# Side-chain replacements in a minibinder against a phage head-tail adaptor

The target is a phage head-tail adaptor from Paracoccaceae, or possibly one domain of it.

Target sequence: MIKADFYKPTITKGDYQEDILSWAHQFSSGVKTKTVTFKDILAAQQSVSDVSLLVYCRKNPNTMAIESNWQVELAGDRYEVNGIDANPSNRAEIILYCERVTP

Starting minibinder: SAERNQRVLERLFGEGAPDTPLHRRWRKRLNRIFFRYVRAMIHGKAKGASKRELERIRRRSAKEFIRALREAERELDEAERQ

The predicted pose of the binder on its target:
């Protein structure tokens, strides 16, 4: 289990009335992760550094509120939630399909 | 070829890849295909699917993924000519 912090995208007004995308912290949770890469589907070694991540969370009111385009921060990196499996084989968990955010 | 596939992946997902609407659209499409495959493998393993059945899933998904890489390659090449 590692600590993950979950952020919801929000639009706020800046001092000059401009729209500012900001990330509102919603909750922290312990999660399990698994690294996945395109080499699995292609049965080949790949050199691309971009990494996709599976994030396993317990089901509770906080994690069930997660939506696509939320971000999660864990182990010093930031990820965007691209997909959600709310009914995996382990019914006590949800699986988030995440892509690393490019700086 | 494997090298051709890797080159397209580098153009879309690599360190210096542009962040244009075209690149974002193809990254999303490829990720959707990939995550569908990953989910199918997770659920297949949980149901006790054989190695042969899992390999069939991988090969079918790989065919779809490679086809999308070829389409992305053509659109990226065309965009660079403009």
């Amino acid at each position: 289990m590692i600590k993950a912090d979950f952020y919801k995208p929000t639009i706020t007004k800046g001092d000059y009335q401009e729209d500012i995308l900001s990330w509102a912290h919603q909750f922290s949770s312990g999660v399990k992760t698994k690294t996945v890469t395109f080499k699995d589907i292609l049965a080949a070694q790949q050199s691309v550094s971009d990494v996709s991540l599976l994030v396993y969370c317990r089901k509770n009111p906080n994690t069930m509120a997660i939506e696509s385009n939320w971000q999660v921060e864990l182990a010093g990196d930031r990820y965007e939630v691209n997909g959600i499996d709310a009914n995996p084989s382990n019914r006590a968990e949800i699986i988030l399909y995440c892509e690393r955010v490019t700086p | 070829s494997a090298e051709r596939n890797q080159r397209v992946l580098e153009r879309l997902f690599g360190e210096g890849a542009p962040d244009t609407p075209l690149h974002r659209r193809w990254r999303k499409r490829l990720n959707r295909i990939f995550f569908r495959y990953v989910r199918a493998m997770i659920h297949g393993k949980a149901k006790g699917a054989s190695k042969r059945e899992l390999e069939r899933i991988r090969r079918r998904s790989a065919k779809e993924f490679i086809r999308a890489l070829r389409e992305a390659e053509r659109e990226l090449d065309e965009a660079e000519r403009q």

All structures and outcomes here come from computational prediction, and none is measured.

## Candidate 1

The binder takes E to K at position 15 and R to I at position 58. E15 sits in a loop with no lasting target contact, while R58, on helix 3, lies against target I41 and hydrogen-bonds to its backbone. The prediction is a much worse binder.

The model cannot place this candidate reliably. I suspect the lost hydrogen bond, which an isoleucine side chain cannot make, though the loop replacement may contribute.

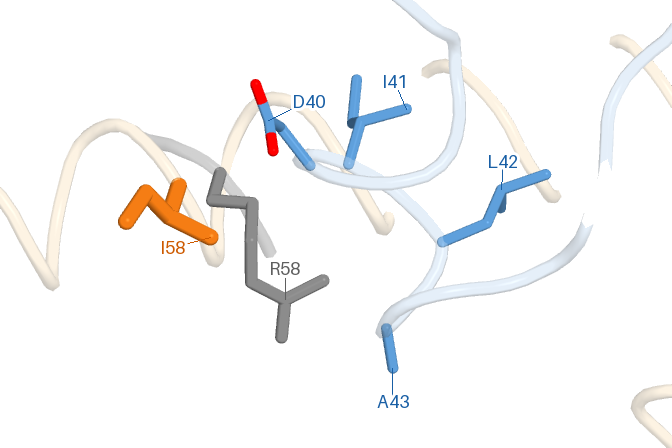
R to I at binder position 58 beside target D40, I41, L42 and A43, with the old side chain gray, the new one orange and target residues blue. Throughout, dashed lines are the polar contacts of just the one model drawn; the text counts only contacts that most of the models share.

## Candidate 2

Helix 2 receives F to A at position 35 and V to F at position 38. F35 rests on target S52, N82 and Y97, and V38 on target L54 and Y97. The computed effect on binding is strongly detrimental.

No dependable binding mode emerges. Removing one ring and adding another a turn away could leave both a hollow and a clash around target Y97.

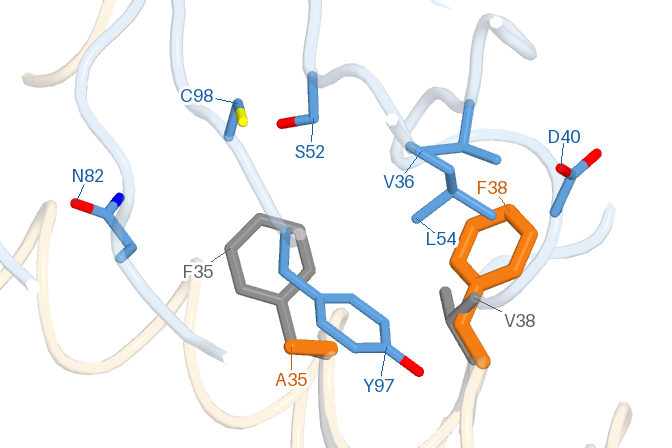
F to A at position 35 and V to F at position 38, overlaid on the incumbent's pose near target S52, L54, N82 and Y97.

## Candidate 3

Next come Q to H at position 6 and F to S at position 35. Q6, on helix 1, only grazes target residues Q45 to V48, whereas F35 covers target S52, N82 and Y97. Going by the model, the pair greatly weakens binding.

The binder's placement is again uncertain. Both candidates that shrink F35 fare badly, which suggests its ring matters, although neither tests it alone.

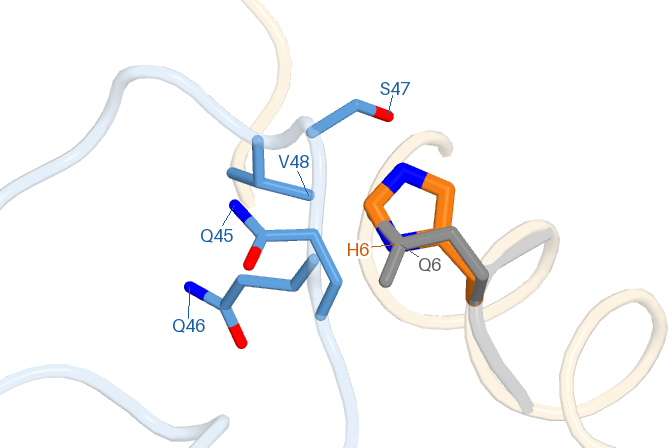
Q to H at position 6, overlaid on the incumbent's pose beside target Q45, Q46, S47 and V48.

## Candidate 4

This candidate combines E to P at position 15, in the loop away from the target, with I to V at position 42, where helix 2 meets target I95. Relative to the incumbent, predicted binding improves, and both replacements are carried forward.

V42 touches target P88 instead, P15 makes no steady contact, and binder K45 comes near the like-charged target K34. These contacts do not readily explain the gain; proline may help by stiffening the loop.

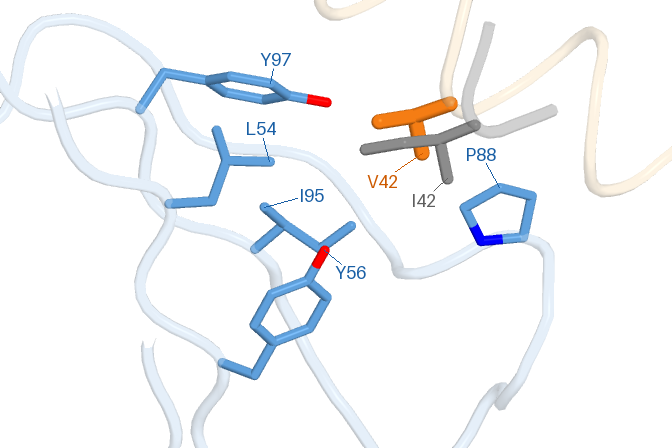
I to V at position 42 among target L54, P88, I95 and Y97.

## Candidate 5

The replacements are R to F at position 39 and F to Y at position 65. R39, on helix 2, forms a salt bridge with target D85 and leans on Y97. F65, on helix 3, nestles against target F38, I41 and L42. The modelled hold on the target is far looser.

There is no trustworthy pose to inspect. Phenylalanine cannot keep the salt bridge, and tyrosine brings a hydroxyl to a nonpolar patch, so either could be responsible.

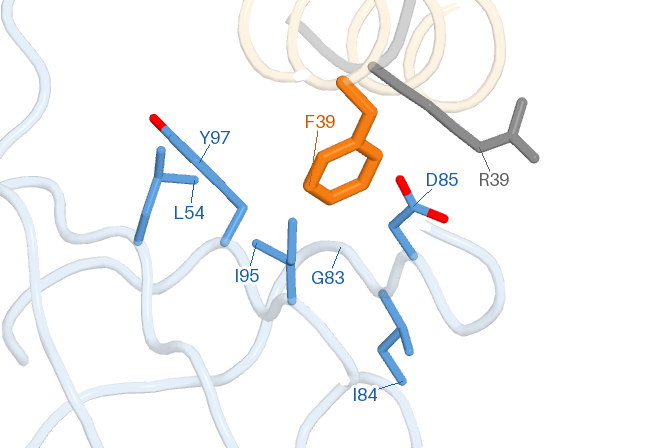
R to F at position 39 near target D85, I95 and Y97.

## Candidate 6

Helix 2 now takes Y to F at position 37 and M to Q at position 41. Y37 lies against target D40 and I41 and hydrogen-bonds to D40, while M41 has no regular partner on the target. Predicted affinity turns out higher, and this becomes the incumbent.

F37 keeps both packing contacts without the hydrogen bond, and Q41 stays off the interface. The hydroxyl seems dispensable, perhaps because its bond scarcely repays the cost of shedding water, but either replacement could supply the gain.

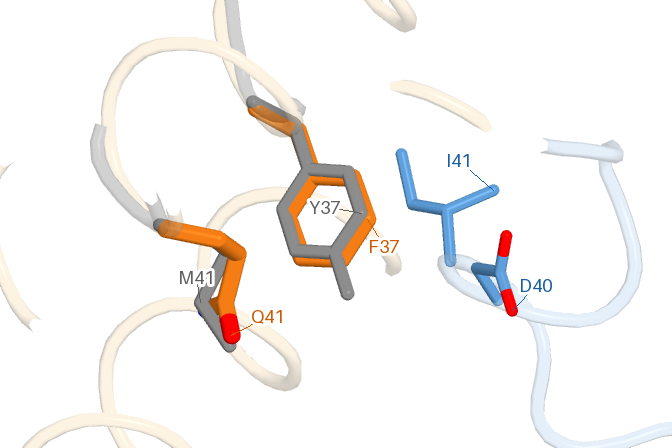
Y to F at position 37 and M to Q at position 41, with target D40 and I41.

## Candidate 7

Here V to I at position 42 accompanies H to K at position 43. Both old residues touch target P88, and H43 also hydrogen-bonds to target D85. The model makes this a much poorer binder.

K43 forms a salt bridge with target D85, but I42 merely brushes target L54 and Y97, and binder positions 42, 43 and 46 all lose target P88. A new charge pair apparently cannot make up for the packing on that proline.

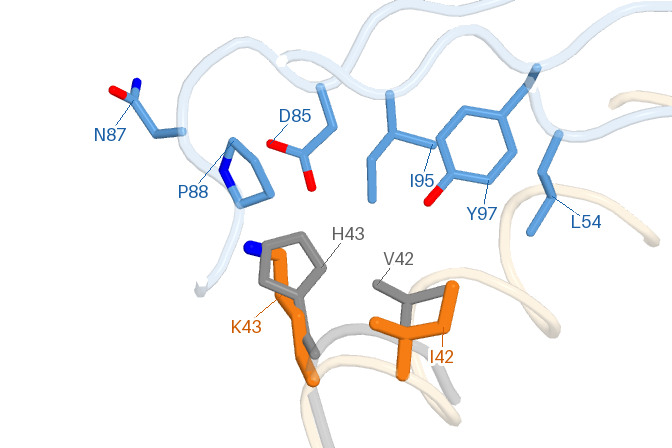
V to I at position 42 and H to K at position 43, near target L54, D85, P88 and Y97.

## Candidate 8

The next pair, both on helix 2, is N to L at position 31 and K to R at position 47. N31 hydrogen-bonds to target E99, and K47 has no lasting contact. The predicted effect is favorable, so both are kept.

L31 lies against target F38 and E99, and binder F13 now reaches target V51. R47 remains free. Leucine plausibly extends the hydrophobic cluster around target F38, though its contribution is not isolated.

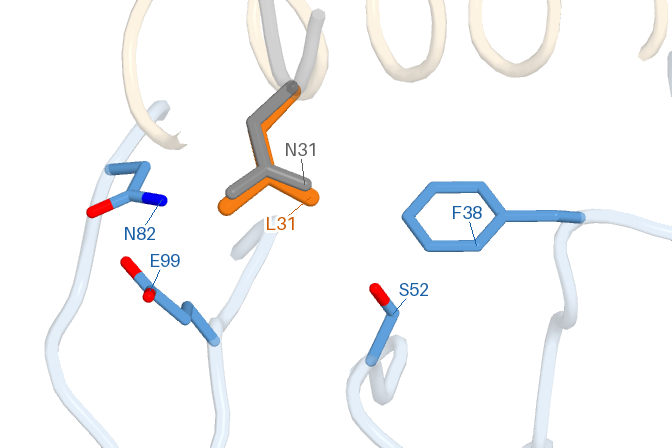
N to L at position 31 beside target F38, S52, N82 and E99.

## Candidate 9

This one carries F to H at position 13 and F to L at position 65. F13, on helix 1, touches target F38 and V51, and F65 touches target F38, I41 and L42. My reading of the prediction is that binding weakens sharply.

L65 retains its partners, but H13 loses target V51 and binder L31 slips off target F38. Smaller or more polar side chains probably enclose that target ring less well.

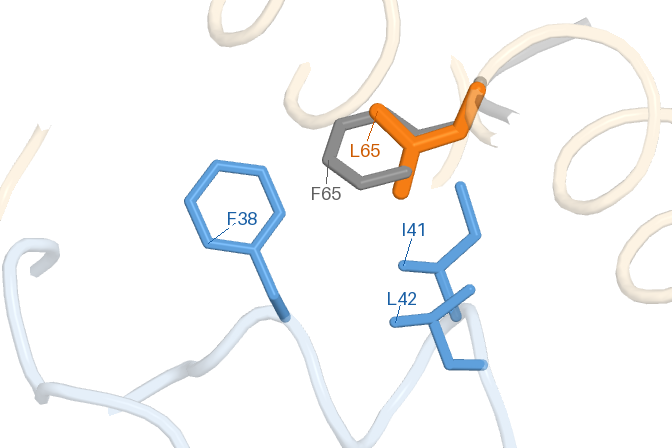
F to L at position 65 with target F38, I41 and L42.

## Candidate 10

The binder takes L to N at position 9 and R to K at position 39. L9, on helix 1, contacts target F38 and V48, while R39 pairs with target D85 and rests on Y97. Against the incumbent, computed binding deteriorates greatly.

N9 keeps only target F38, K39 keeps target Y97 without the salt bridge, and binder V42 and A46 leave target P88. Positive charge alone may not substitute for arginine's reach, and asparagine is probably too polar for its surroundings.

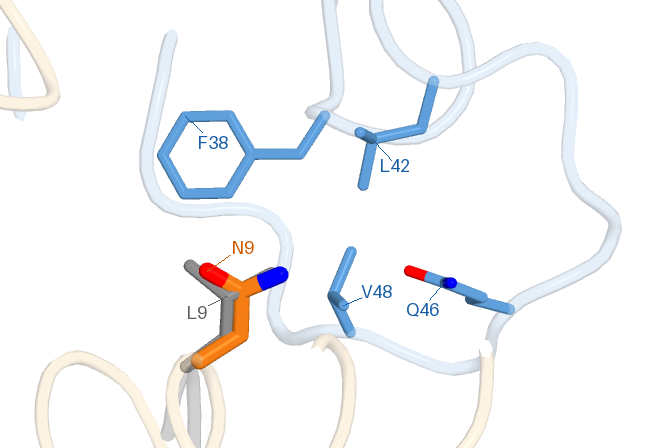
L to N at position 9 near target F38, L42, Q46 and V48.

## Candidate 11

Helix 2 receives L to Y at position 31 and F to Q at position 34. L31 touches target F38 and E99, and F34 spreads across target V36, T37, F38 and I41. The predicted grip is much looser.

Y31 keeps the same partners. Q34 hydrogen-bonds to the backbone of target T37 but loses I41, and binder R39, A46 and A62 lose their packing on target Y97, P88 and I41, respectively. Such scattered losses suggest that the whole binder sits differently.

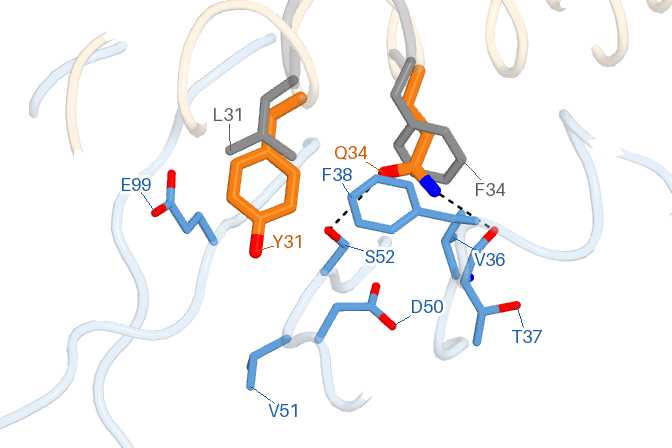
L to Y at position 31 and F to Q at position 34, with target V36, T37, F38 and E99.

## Candidate 12

Now E to N at position 10 joins R to S at position 58. E10, on helix 1, skims target V48. R58 hydrogen-bonds to the backbone of target I41 and lies along I41 and A43. Computed affinity comes out far lower.

The model finds no convincing arrangement. Serine is probably too short to do arginine's job, and I suspect that more than the change to a marginal contact at position 10.

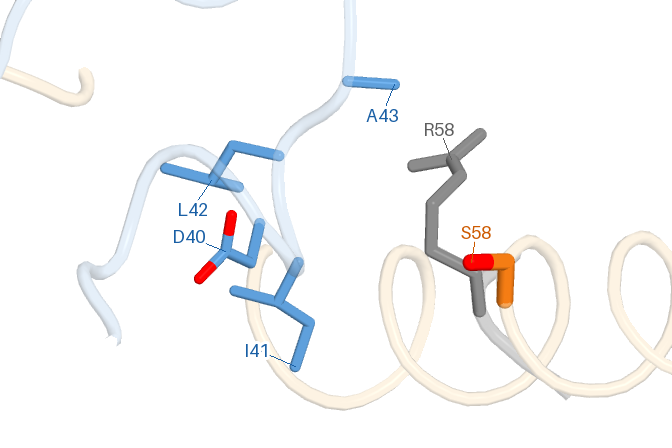
R to S at position 58 beside target D40, I41, L42 and A43.

## Candidate 13

The replacements are V to A at position 38 and I to E at position 66. V38 sits on target L54 and Y97, and I66, on helix 3, on target L42. This is expected to be a far worse binder.

Without a reliable pose, I can only argue from chemistry: alanine would underfill one hydrophobic contact, and glutamate would put a charge against another.

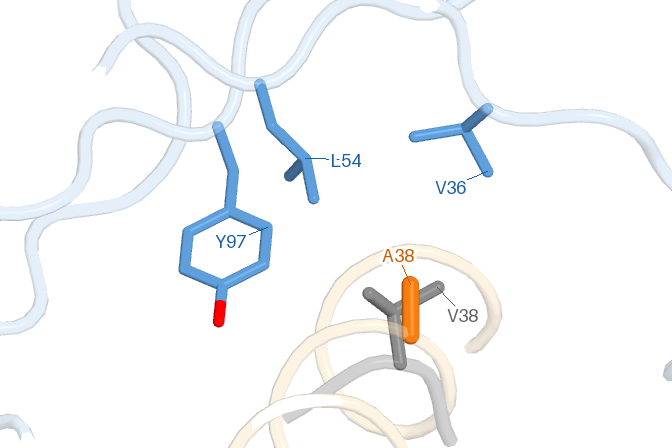
V to A at position 38 near target V36, L54 and Y97.

## Candidate 14

Here V to I at position 42 is paired with R to A at position 60. V42 touches target P88, while R60, on helix 3, has no steady contact. The modelled effect is favorable, and this candidate becomes the incumbent.

I42 spans target P88 and I95, and A60 stays clear of the target. The extra reach may help here, but the reverse replacement was also part of a gain, so the preference may depend on context. H to K now looks the likelier culprit in candidate 7.

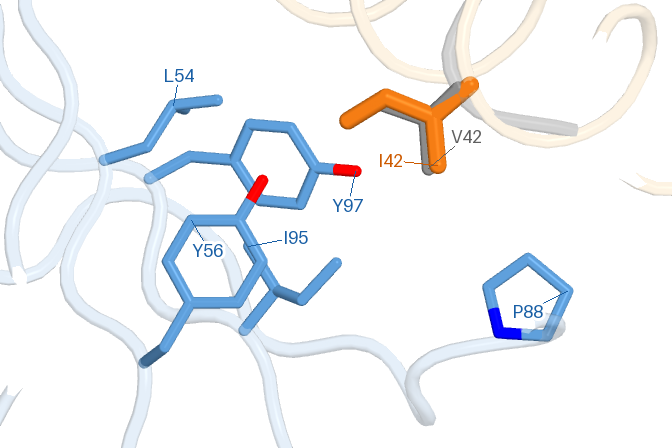
V to I at position 42 among target L54, P88, I95 and Y97.

## Candidate 15

This candidate has E to Q at position 10 and S to Y at position 61. E10 now rests on target V48, and S61, on helix 3, on target I41. From the model, I expect binding to be about unchanged, and the incumbent stays.

Both new residues keep the same partners. These positions probably lie at the rim, with room for a different charge or size.

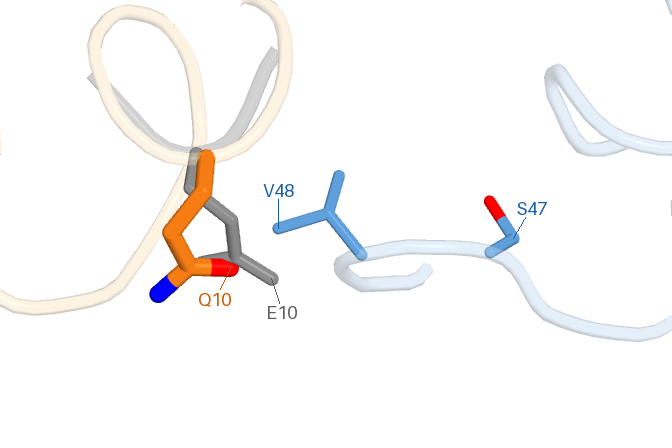
E to Q at position 10 beside target S47 and V48.

## Candidate 16

Two neighbours change, V to I at position 38 and R to Y at position 39. V38 contacts target L54 and Y97, and R39 lies on target Y97 while forming its salt bridge with D85. Compared with the incumbent, predicted binding falls steeply.

The complex is too uncertain to read. Tyrosine cannot supply the charge pair, and isoleucine may crowd a site that fits valine.

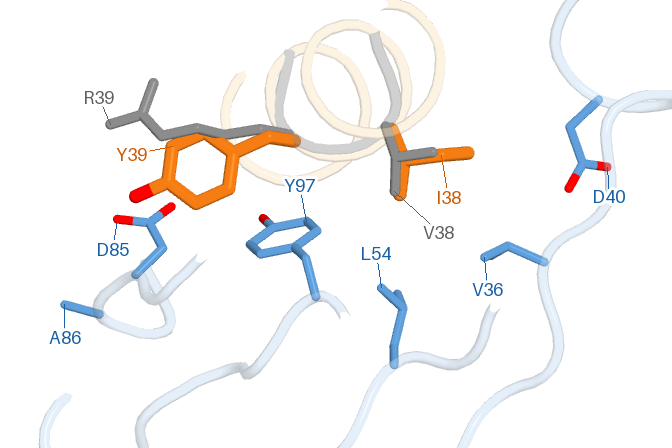
V to I at position 38 and R to Y at position 39, overlaid on the incumbent's pose near target L54, D85 and Y97.

## Candidate 17

The binder takes L to F at position 9 and R to Y at position 58. L9 touches target F38, and R58 lies along target I41 and A43, bonding to the I41 backbone. The computed hold is far weaker.

No credible pose results. Like isoleucine and serine, tyrosine probably cannot reproduce arginine's backbone bond, and a ring at position 9 may crowd target F38.

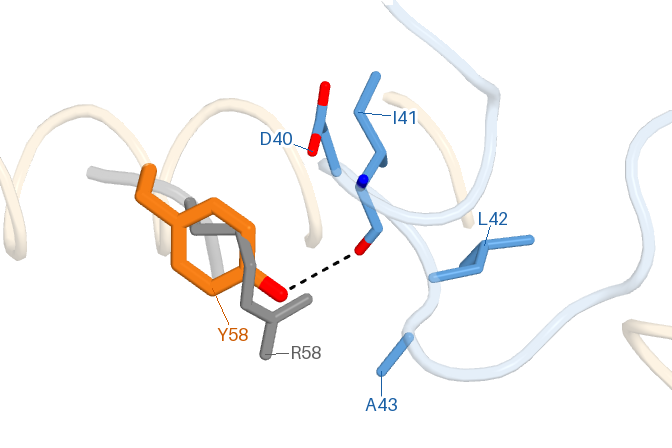
R to Y at position 58 beside target D40, I41, L42 and A43.

## What this target wants from a binder

The best design is candidate 14, predicted to bind far better than the start. It carries P15, L31, F37, Q41, R47 and A60, with position 42 back at isoleucine.

Final sequence: SAERNQRVLERLFGPGAPDTPLHRRWRKRLLRIFFRFVRAQIHGKARGASKRELERIRRASAKEFIRALREAERELDEAERQ

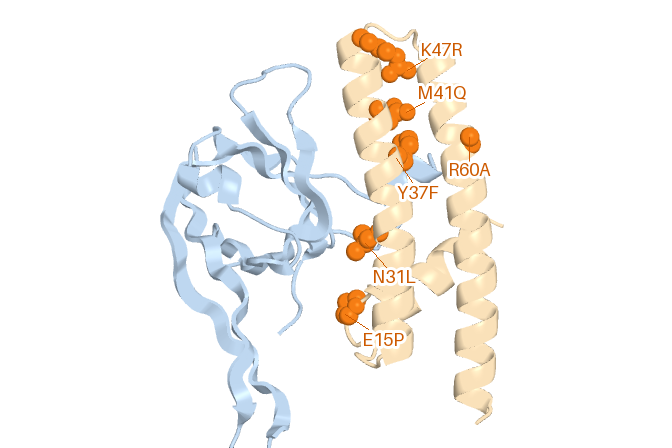
The final complex, with the target pale blue, the binder pale orange and side chains that differ from the start as orange spheres.

The predictions favor a hydrophobic cradle for target F38, I41 and L42, built from binder L9, F13, L31, F34, F37, A62, F65 and I66, with R58 bonding to the target backbone alongside. On the target's strands, they favor an aromatic residue at binder position 35 and valine at 38, both against target Y97. Binder R39 and H43 provide polar partners for target D85, and binder K28, never varied, pairs with target E80 and E99. Target P88 is best covered by binder H43, A46 and either isoleucine or valine at 42.

The predictions disfavor replacing binder R39, H43 or R58, shrinking the interface phenylalanines, resizing V38 and putting polar groups into the cradle, while positions 10 and 61 look tolerant. Because replacements come in pairs, each of these preferences is an inference. Where a candidate gains a hydrogen bond or salt bridge but gives up packing, the predictions favor the design that keeps the packing.